How does an antibody grip a surface where acidic side chains surround a small nonpolar patch? That is the problem posed by this site on a C-type lysozyme inhibitor domain-containing protein from Variovorax. Every structure and outcome here is computed, and none has been measured.

Target sequence: MSIQPSRILSTAALLLACSTPAFATGSMQCEGKPYSAEIQFRLSSGEPTQLIVARADDDEAQPERFELQRRAVDYKRRVMSLKGTSLEGSGRTAMLNVSKTRGTLTFSGARHRLRCDWESAG

Starting antibody Fv: VH: EVQLVQSGAEVKKPGSSVKVSCKASGGNFSNYVISWVRQAPGQGLEWMGGIKPFLGTANYAQKFQGRVTITADESTSTAYMELSSLRSEDTAVYYCARLHLFKYSPYSWGQGTLVTVSS VL: NFMLTQPHSVSESPGKTVTISCTRSSGSSFGSYVYWYQQRPGSAPTTVIYRGSNRASGVPDRFSGSIDSSSNSASLTISGLKTEDEADYYCQSFENGFDGLVFGGGTKLTVL

Folding the sequences together gives this model.
């Protein structure tokens, strides 16, 4: 799977209109325990913009958002390397490395295996 | 376990606006995607847009871009959908639905809100 | 952009098995995020299958879902059909992750 910002819009809409797509953001899901992760990206460029980490086993826990300082992605090879710092004031950092369906989240001093779904990202 | 309760039916004139509310109970509202889906009489389900309350950002279907505004109020666990410049073809039942994004649980649906647009 | 195509209607006798298809027109394969909804007249939809093959709480085990990557299709299978299964059925998938929903056109199931 690859995300190309111009290819997310219908060909007719892109040819007849120069506006950005109705969807400003897209996302990709990585599932795991105790944590799951979501990658937000800008539809126009496919650029990752945020990493969100949440407890998969606790409905009451708040998700934590990370501002990205590293946002490497290769949609053709389905690899991604992200690093960010918390927007919630916790001082925490998170790293996510994805190779096809395998993801490794480094968060709170430990590594967590995730399964990532490039197909749902579009 | 989580319930979505929508505001009551409305009758509107063409050219006006309608704002439908969807109050969620149970769970952490920040873990939801709240989607709005409508169904005209005898027709199928049509996605209008949705919001992730923890991000405060909404995405809209292209058909409705410019006429629909979706918002959420975390303090009351309530999402809103406002549709402006109403036409007779906007007569439909409007549903909210939610998904626990991080648990990928099944969608829960509100009871629906009938909006009738007639002169 | 893609479309989800369902047959307009299907019918079958009580006790038999029916399969309702949901075919993605183009683009990436389905992945695992395919949902099936049942809707009776005058009622809100209810989820019967989520994430391809998982039954929602309270759904009988005669309902099953599957995804066939080779044909880029998903299926809802109902065995041991009962008259109470008569309803409209919609498949749904996601565009751009969970930021956008795409519904199939719906299938009217008649149990004769």
């Amino acid at each position: 799977m690859s995300i190309q910002p111009s290819r997310i819009l219908s060909t007719a809409a892109l040819l007849l209109a120069c506006s950005t797509p109705a969807f400003a953001t897209g996302s990709m899901q990585c599932e795991g325990k105790p944590y799951s992760a979501e990658i937000q990206f800008r539809l126009s460029s496919g650029e990752p913009t945020q990493l969100i980490v949440a407890r998969a086993d606790d409905d009451e826990a708040q998700p934590e958002r990370f501002e990205l300082q590293r946002r490497a992605v290769d949609y053709k090879r389905r690899v991604m390397s992200l690093k960010g710092t918390s927007l919630e004031g916790s001082g925490r950092t998170a790293m996510l490395n994805v190779s096809k369906t395998r993801g490794t989240l480094t968060f709170s001093g430990a590594r967590h295996r995730l399964r990532c779904d490039w197909e749902s990202a579009g | 376990e989580v319930q979505l309760v929508q505001s009551g039916a409305e009758v509107k004139k063409p050219g006006s606006s309608v704002k439908v509310s969807c109050k969620a109970s149970g769970g952490n509202f920040s873990n939801y995607v709240i989607s709005w889906v409508r169904q005209a009489p005898g027709q199928g389900l049509e996605w209008m847009g949705g919001i992730k309350p923890f991000l405060g950002t909404a995405n809209y279907a292209q058909k409705f871009q410019g006429r629909v505004t979706i918002t959420a109020d975390e303090s009351t666990s309530t999402a809103y959908m406002e549709l402006s410049s109403l036409r007779s073809e906007d007569t439909a039942v409007y549903y909210c639905a939610r998904l626990h994004l991080f648990k990928y649980s099944p969608y829960s649906w509100g009871q629906g809100t009938l909006v009738t647009v007639s002169s | 952009n893609f479309m989800l195509t369902q047959p307009h209607s299907v019918s079958e006798s009580p006790g038999k098995t029916v399969t309702i298809s949901c075919t993605r027109s183009s683009g990436s394969s389905f992945g695992s995020y395919v949902y099936w909804y049942q809707q009776r007249p005058g009622s809100a939809p209810t989820t019967v299958i989520y994430r391809g093959s998982n039954r929602a709480s309270g759904v009988p085990d005669r309902f099953s879902g599957s995804i066939d990557s080779s044909s880029n299709s998903a299926s809802l299978t109902i065995s041991g059909l009962k008259t109470e299964d008569e309803a409209d059925y919609y498949c749904q998938s996601f565009e751009n992750g969970f930021d956008g929903l795409v519904f199939g056109g719906g299938t009217k199931l008649t149990v004769l």

The target's strands carry I52 and A54 along with acidic E31, E38 and D117, while a loop supplies D59, E60 and P63. Binder residues are marked VH or VL, and unmarked ones belong to the target. Numbering is sequential along each chain. Each design is built on and compared with the current lead, initially the starting Fv.

## Design 1: VH N31Y

VH N31, in CDR-H1, hydrogen-bonds to the backbone of D59 and A61. What does tyrosine do here?

The modelled interaction gets much weaker, and no reliable binding pose emerges. The bulky ring probably cannot reproduce the short amide's bonding geometry.

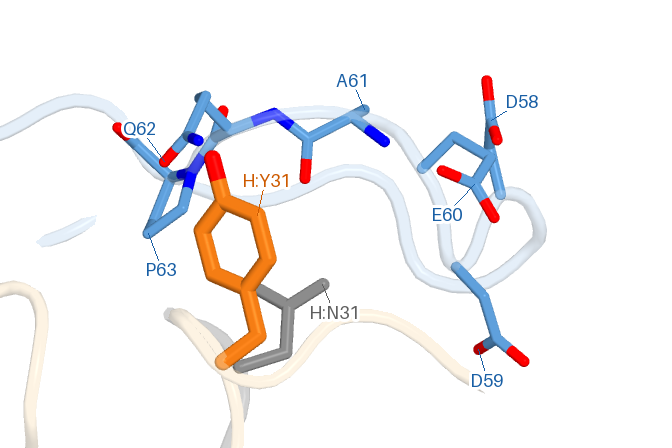
VH N31Y laid onto the earlier pose beside target residues D58 to P63, with the old side chain gray, the new orange and the target blue. In every panel, a dashed line is a polar contact in that particular model; some don't hold up in repeat predictions, and the text doesn't count them.

## Design 2: VH S30Y/N31G

VH S30 hydrogen-bonds to Q62 and rests against P63, while VH N31 holds that loop's backbone. What if one grows and the other shrinks?

The pair comes out far behind in the prediction, with its placement uncertain. Crowding by tyrosine or loss of the amide could be responsible.

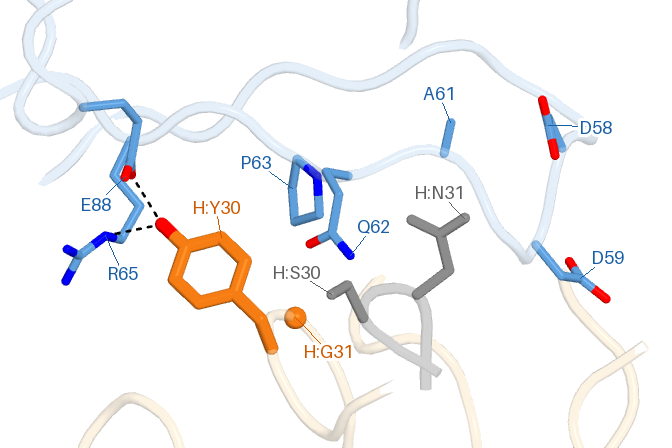
VH S30Y/N31G near target D59, A61, Q62 and P63.

## Design 3: VH K52D

In CDR-H2, VH K52 forms a salt bridge with E38 and a hydrogen bond to S27. What follows from reversing its charge?

The mutation is predicted to be very harmful, leaving no dependable pose. Aspartate likely turns attraction to E38 into repulsion.

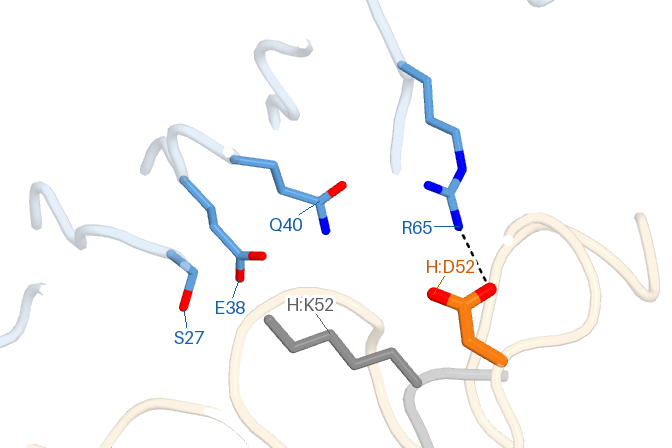
VH K52D near target S27, E38, Q40 and R65.

## Design 4: VH S30R

How does arginine compare with VH S30, which touches Q62 and P63?

It comes out ahead in the prediction and becomes the current lead. Arginine keeps the Q62 hydrogen bond despite lying near positive R65, and VH N28 rearranges its loop contacts. Positive charge may suit the generally acidic surroundings, though it forms no salt bridge here.

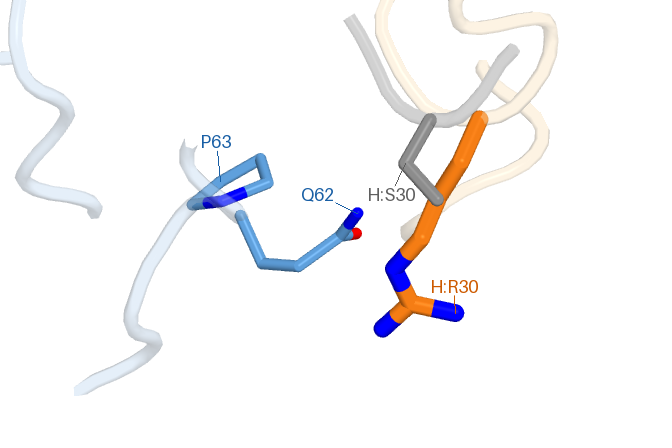
VH S30R beside target Q62 and P63.

## Design 5: VH R30E/N59T

VH R30 hydrogen-bonds to Q62, and VH N59, in CDR-H2, to T25. How do glutamate and threonine fare?

This design is far inferior by the score and cannot be placed with confidence. The acidic loop may repel glutamate, or threonine may fall short of T25.

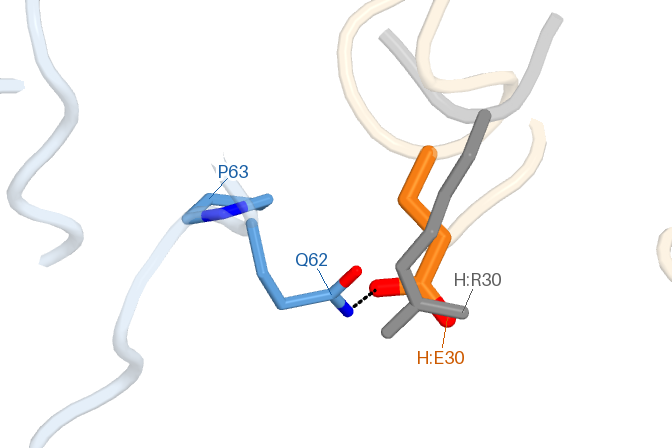
VH R30E beside target Q62 and P63.

## Design 6: VH F54T

VH F54, in CDR-H2, lies against I52 and P63. What happens with a small polar replacement?

The modelled interaction becomes much weaker. Threonine touches P63 but not I52, the pose shifts, and VH F102 loses P63. A hydroxyl probably suits this nonpolar patch poorly.

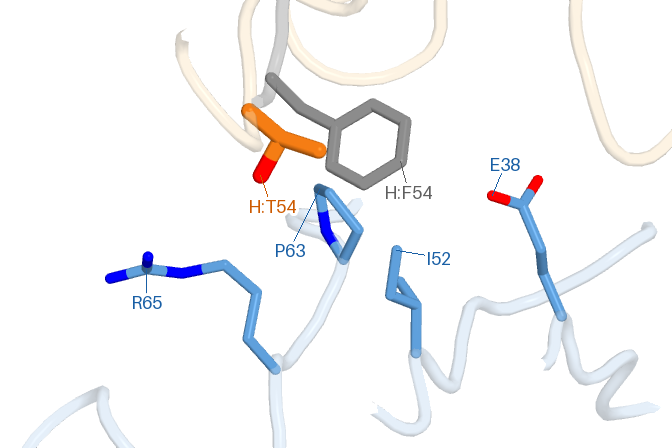
VH F54T near target I52, P63 and R65.

## Design 7: VL F94H

VL F94, in CDR-L3, only grazes S120. What does histidine change?

The prediction puts it far behind. Histidine makes no lasting target contact, the pose shifts, and VL Y33 loses E31. Phenylalanine may support the binding loops from within the antibody.

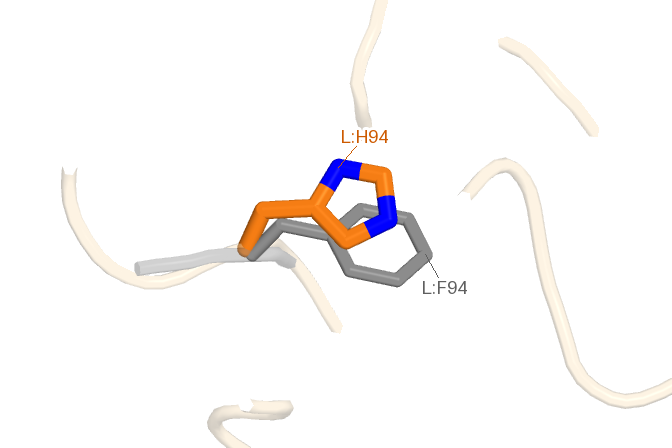
VL F94H, with the old binder laid onto the new pose.

## Design 8: VH N31D

In the current lead, VH N31 bonds to the A61 backbone and touches P63. How does similarly sized aspartate compare?

It is predicted to be very harmful, and no trustworthy pose results. Aspartate lacks the amide's hydrogen-bond donor and brings negative charge near D59, and both probably matter.

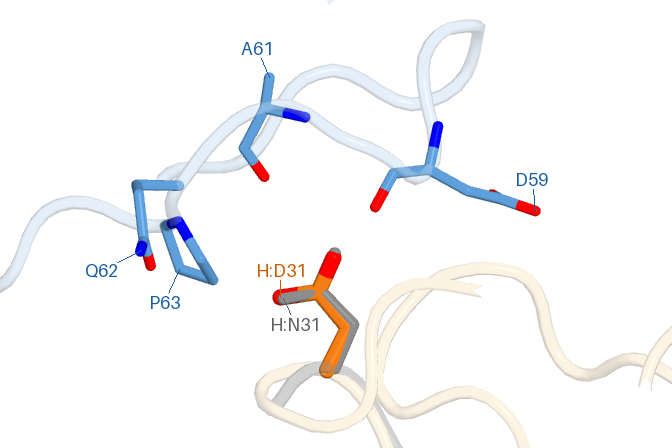
VH N31D near target D59, A61 and P63.

## Design 9: VH Y104N

VH Y104, in CDR-H3, hydrogen-bonds to Q29 and lies against Q29, E31 and S36. What does asparagine do?

The modelled interaction gets weaker. Asparagine finds no steady partner, and VL Y33 loses its packing with Q29 and E31. A small polar residue may neither fill this space nor steady the loop.

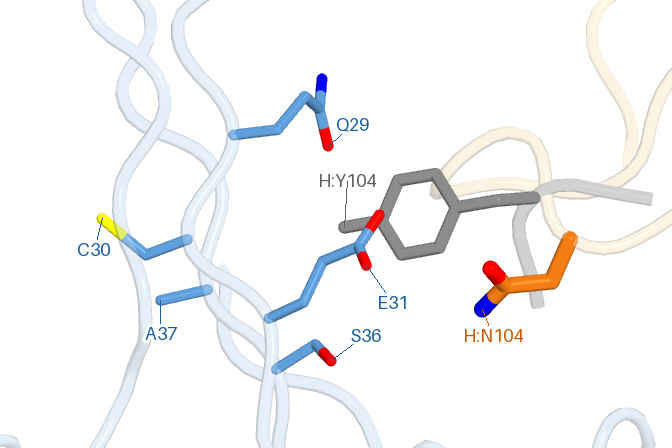
VH Y104N near target Q29, E31 and S36.

## Design 10: VH Y104E

What if glutamate takes the same tyrosine's place against Q29, E31 and S36?

The result is inferior by the score. Glutamate sits close to E31, and neighbouring VH K103 loses its salt bridge to D59. Repulsion plausibly disturbs CDR-H3.

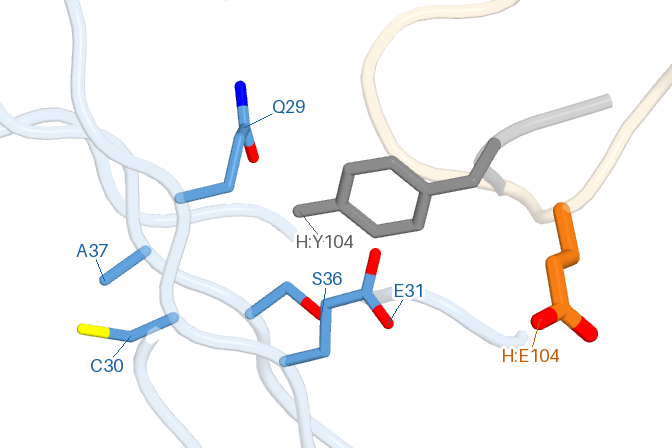
VH Y104E near target Q29, E31 and S36.

## Design 11: VH K103L

VH K103 lies along D59 and pairs with its charge. How does leucine fare?

It comes out behind in the prediction. Leucine has no stable target contact, and although VH N31 and VH H100 gain hydrogen bonds to D59, these apparently do not replace the salt bridge.

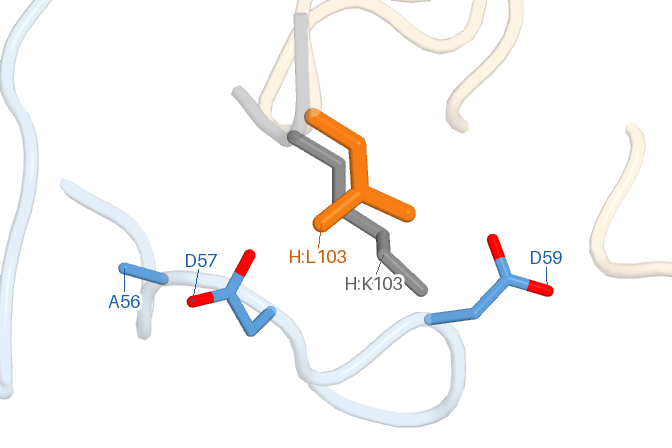
VH K103L near target A56, D57 and D59.

## Design 12: VH N31V/VL F98L

VH N31 contacts A61 and P63, while VL F98, in CDR-L3, rests on Q29 and bonds through its backbone to S27. What do two aliphatic replacements bring?

Together they are predicted to be harmful. Valine still touches P63 and leucine Q29, but both hydrogen bonds disappear. The missing amide is a plausible cause, though the two effects cannot be separated.

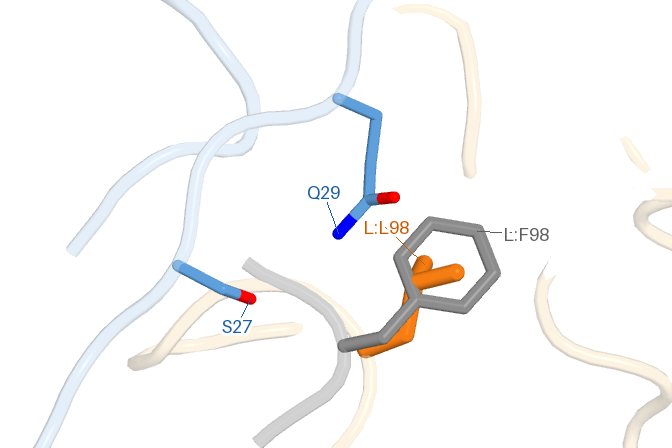
VL F98L beside target S27 and Q29.

## Design 13: VL R51E/G97V

VL R51, in CDR-L2, forms a salt bridge with E31, and VL G97 makes backbone bonds with S27 and S120. What happens when both change?

The modelled interaction gets far weaker, with no convincing pose. Glutamate could repel E31, and valine could distort a turn that needs glycine.

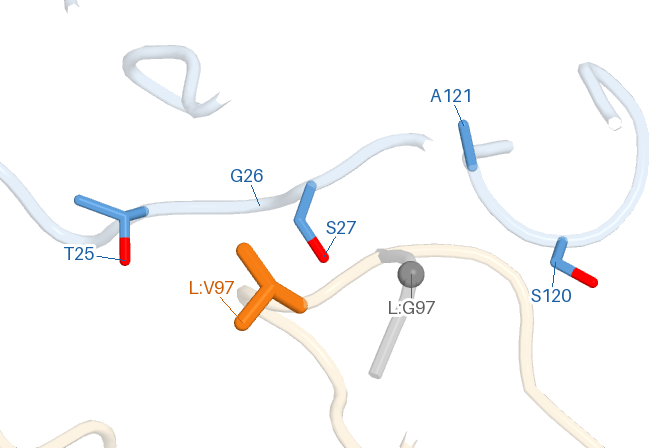
VL G97V laid onto the earlier pose, near target S27 and S120.

## Design 14: VH N31V/F102R

VH N31 meets A61 and P63, and VH F102, in CDR-H3, covers I52, A54 and P63. How do valine and arginine serve?

They fall far behind in the prediction, and the binding geometry is unresolved. Placing a charge on the nonpolar patch probably adds to the cost of losing the amide.

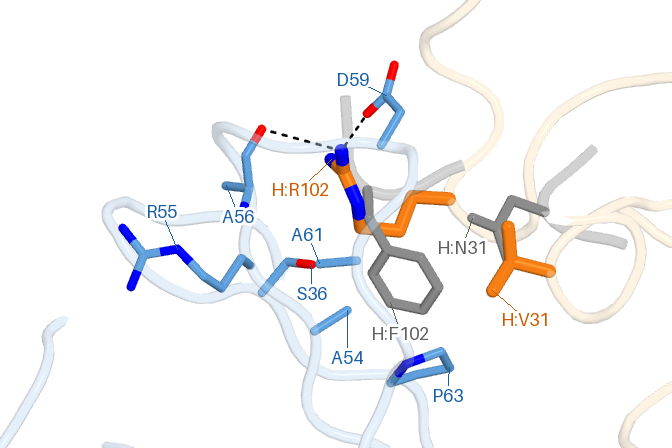
VH N31V/F102R near target A54, A61 and P63.

## Design 15: VH Y104P

VH Y104 still contacts Q29, E31 and S36. What does proline do in its place?

The modelled interaction gets stronger, and proline joins VH R30 in the current lead. It only brushes E31, while VH G27 and VH N28 gain hydrogen bonds to E60. Its own contacts do not explain the gain, but its ring may hold CDR-H3 in a favorable shape, as asparagine and glutamate would not.

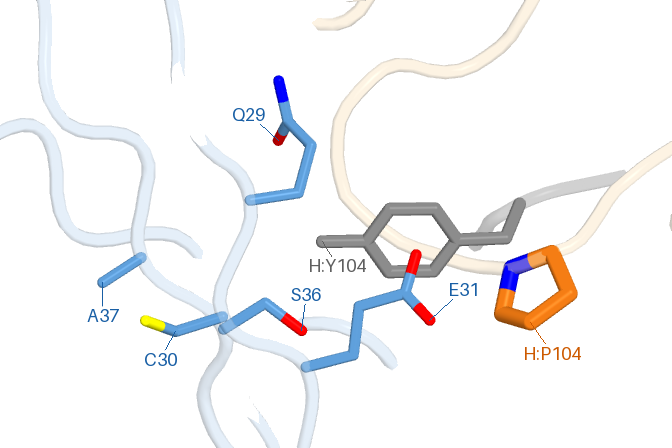
VH Y104P near target Q29, E31 and S36.

## Design 16: VH Y32I/F102H

VH Y32 skims D59, while VH F102 now covers S36, I52, A54 and P63. What comes of isoleucine and histidine?

The pair is inferior by the score. The pose shifts, and isoleucine makes no persistent contact. Histidine keeps A54 and a backbone bond to S36 and adds a hydrogen bond to E38, but leaves I52 and P63. Lost nonpolar coverage may be the cost, though either mutation could contribute.

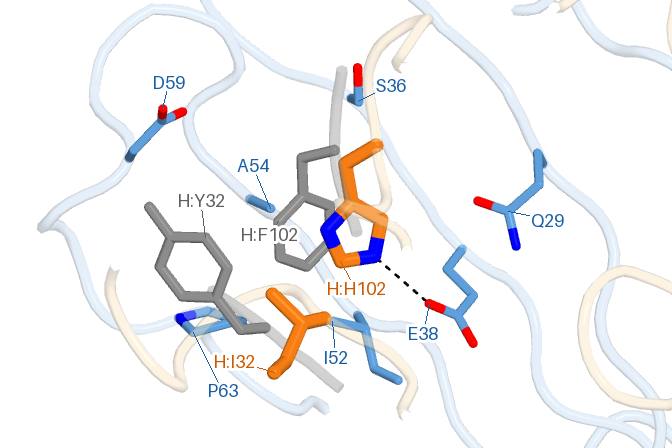
VH Y32I/F102H near target E38, I52, A54, D59 and P63.

## Design 17: VH F54V/VL F98P

VH F54 now touches I52 and R65, and VL F98 touches Q29. What if both aromatic rings are replaced?

The design is superior by the score and becomes the current lead. Valine lies against P63 and R65, proline keeps Q29, and VL N96 gains a backbone bond to S27 and contact with L43. Valine stays nonpolar where threonine does not, and proline may organize CDR-L3, but neither can be credited alone.

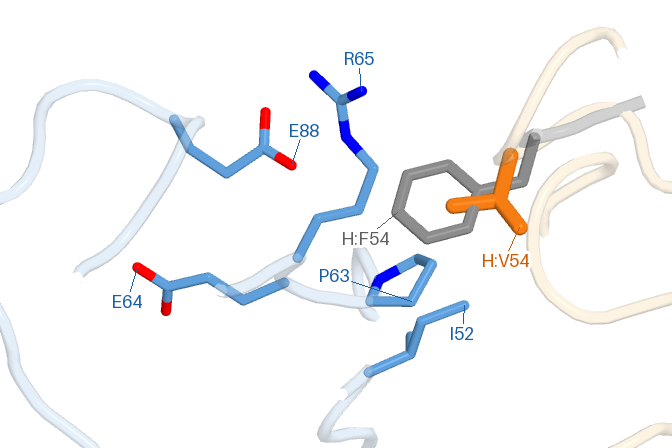
VH F54V near target I52, P63 and R65.

## What the target asks of a binder

Design 17 is the best overall, far ahead of the start in the prediction. It carries VH S30R/F54V/Y104P and VL F98P.

Its sequence: VH: EVQLVQSGAEVKKPGSSVKVSCKASGGNFRNYVISWVRQAPGQGLEWMGGIKPVLGTANYAQKFQGRVTITADESTSTAYMELSSLRSEDTAVYYCARLHLFKPSPYSWGQGTLVTVSS VL: NFMLTQPHSVSESPGKTVTISCTRSSGSSFGSYVYWYQQRPGSAPTTVIYRGSNRASGVPDRFSGSIDSSSNSASLTISGLKTEDEADYYCQSFENGPDGLVFGGGTKLTVL

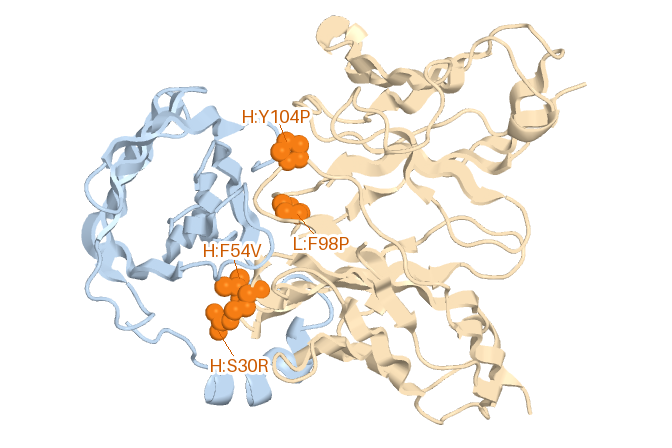
The final complex, with the target pale blue, the binder pale orange and side chains that differ from the start as orange spheres.

The predictions favor a nonpolar center, with VH F102, VH L55 and a hydrophobic residue at VH 54 covering I52, A54 and P63. Around it, they favor positive partners for the target's acids: VH K52 for E38, VH K103 for D59 and probably VL R51 for E31. Along the acidic loop, they prefer asparagine at VH 31 for backbone hydrogen bonds, with arginine at VH 30.

Loop shape appears to count too. The best model has proline at VH 104 and keeps VL F94, despite its scant target contact. It also has VL G97 and VL P98, though those positions are tested only in paired mutations.

The predictions argue against acidic side chains facing the target's acids, polar replacements on the nonpolar patch, and any loss of the VH N31 amide.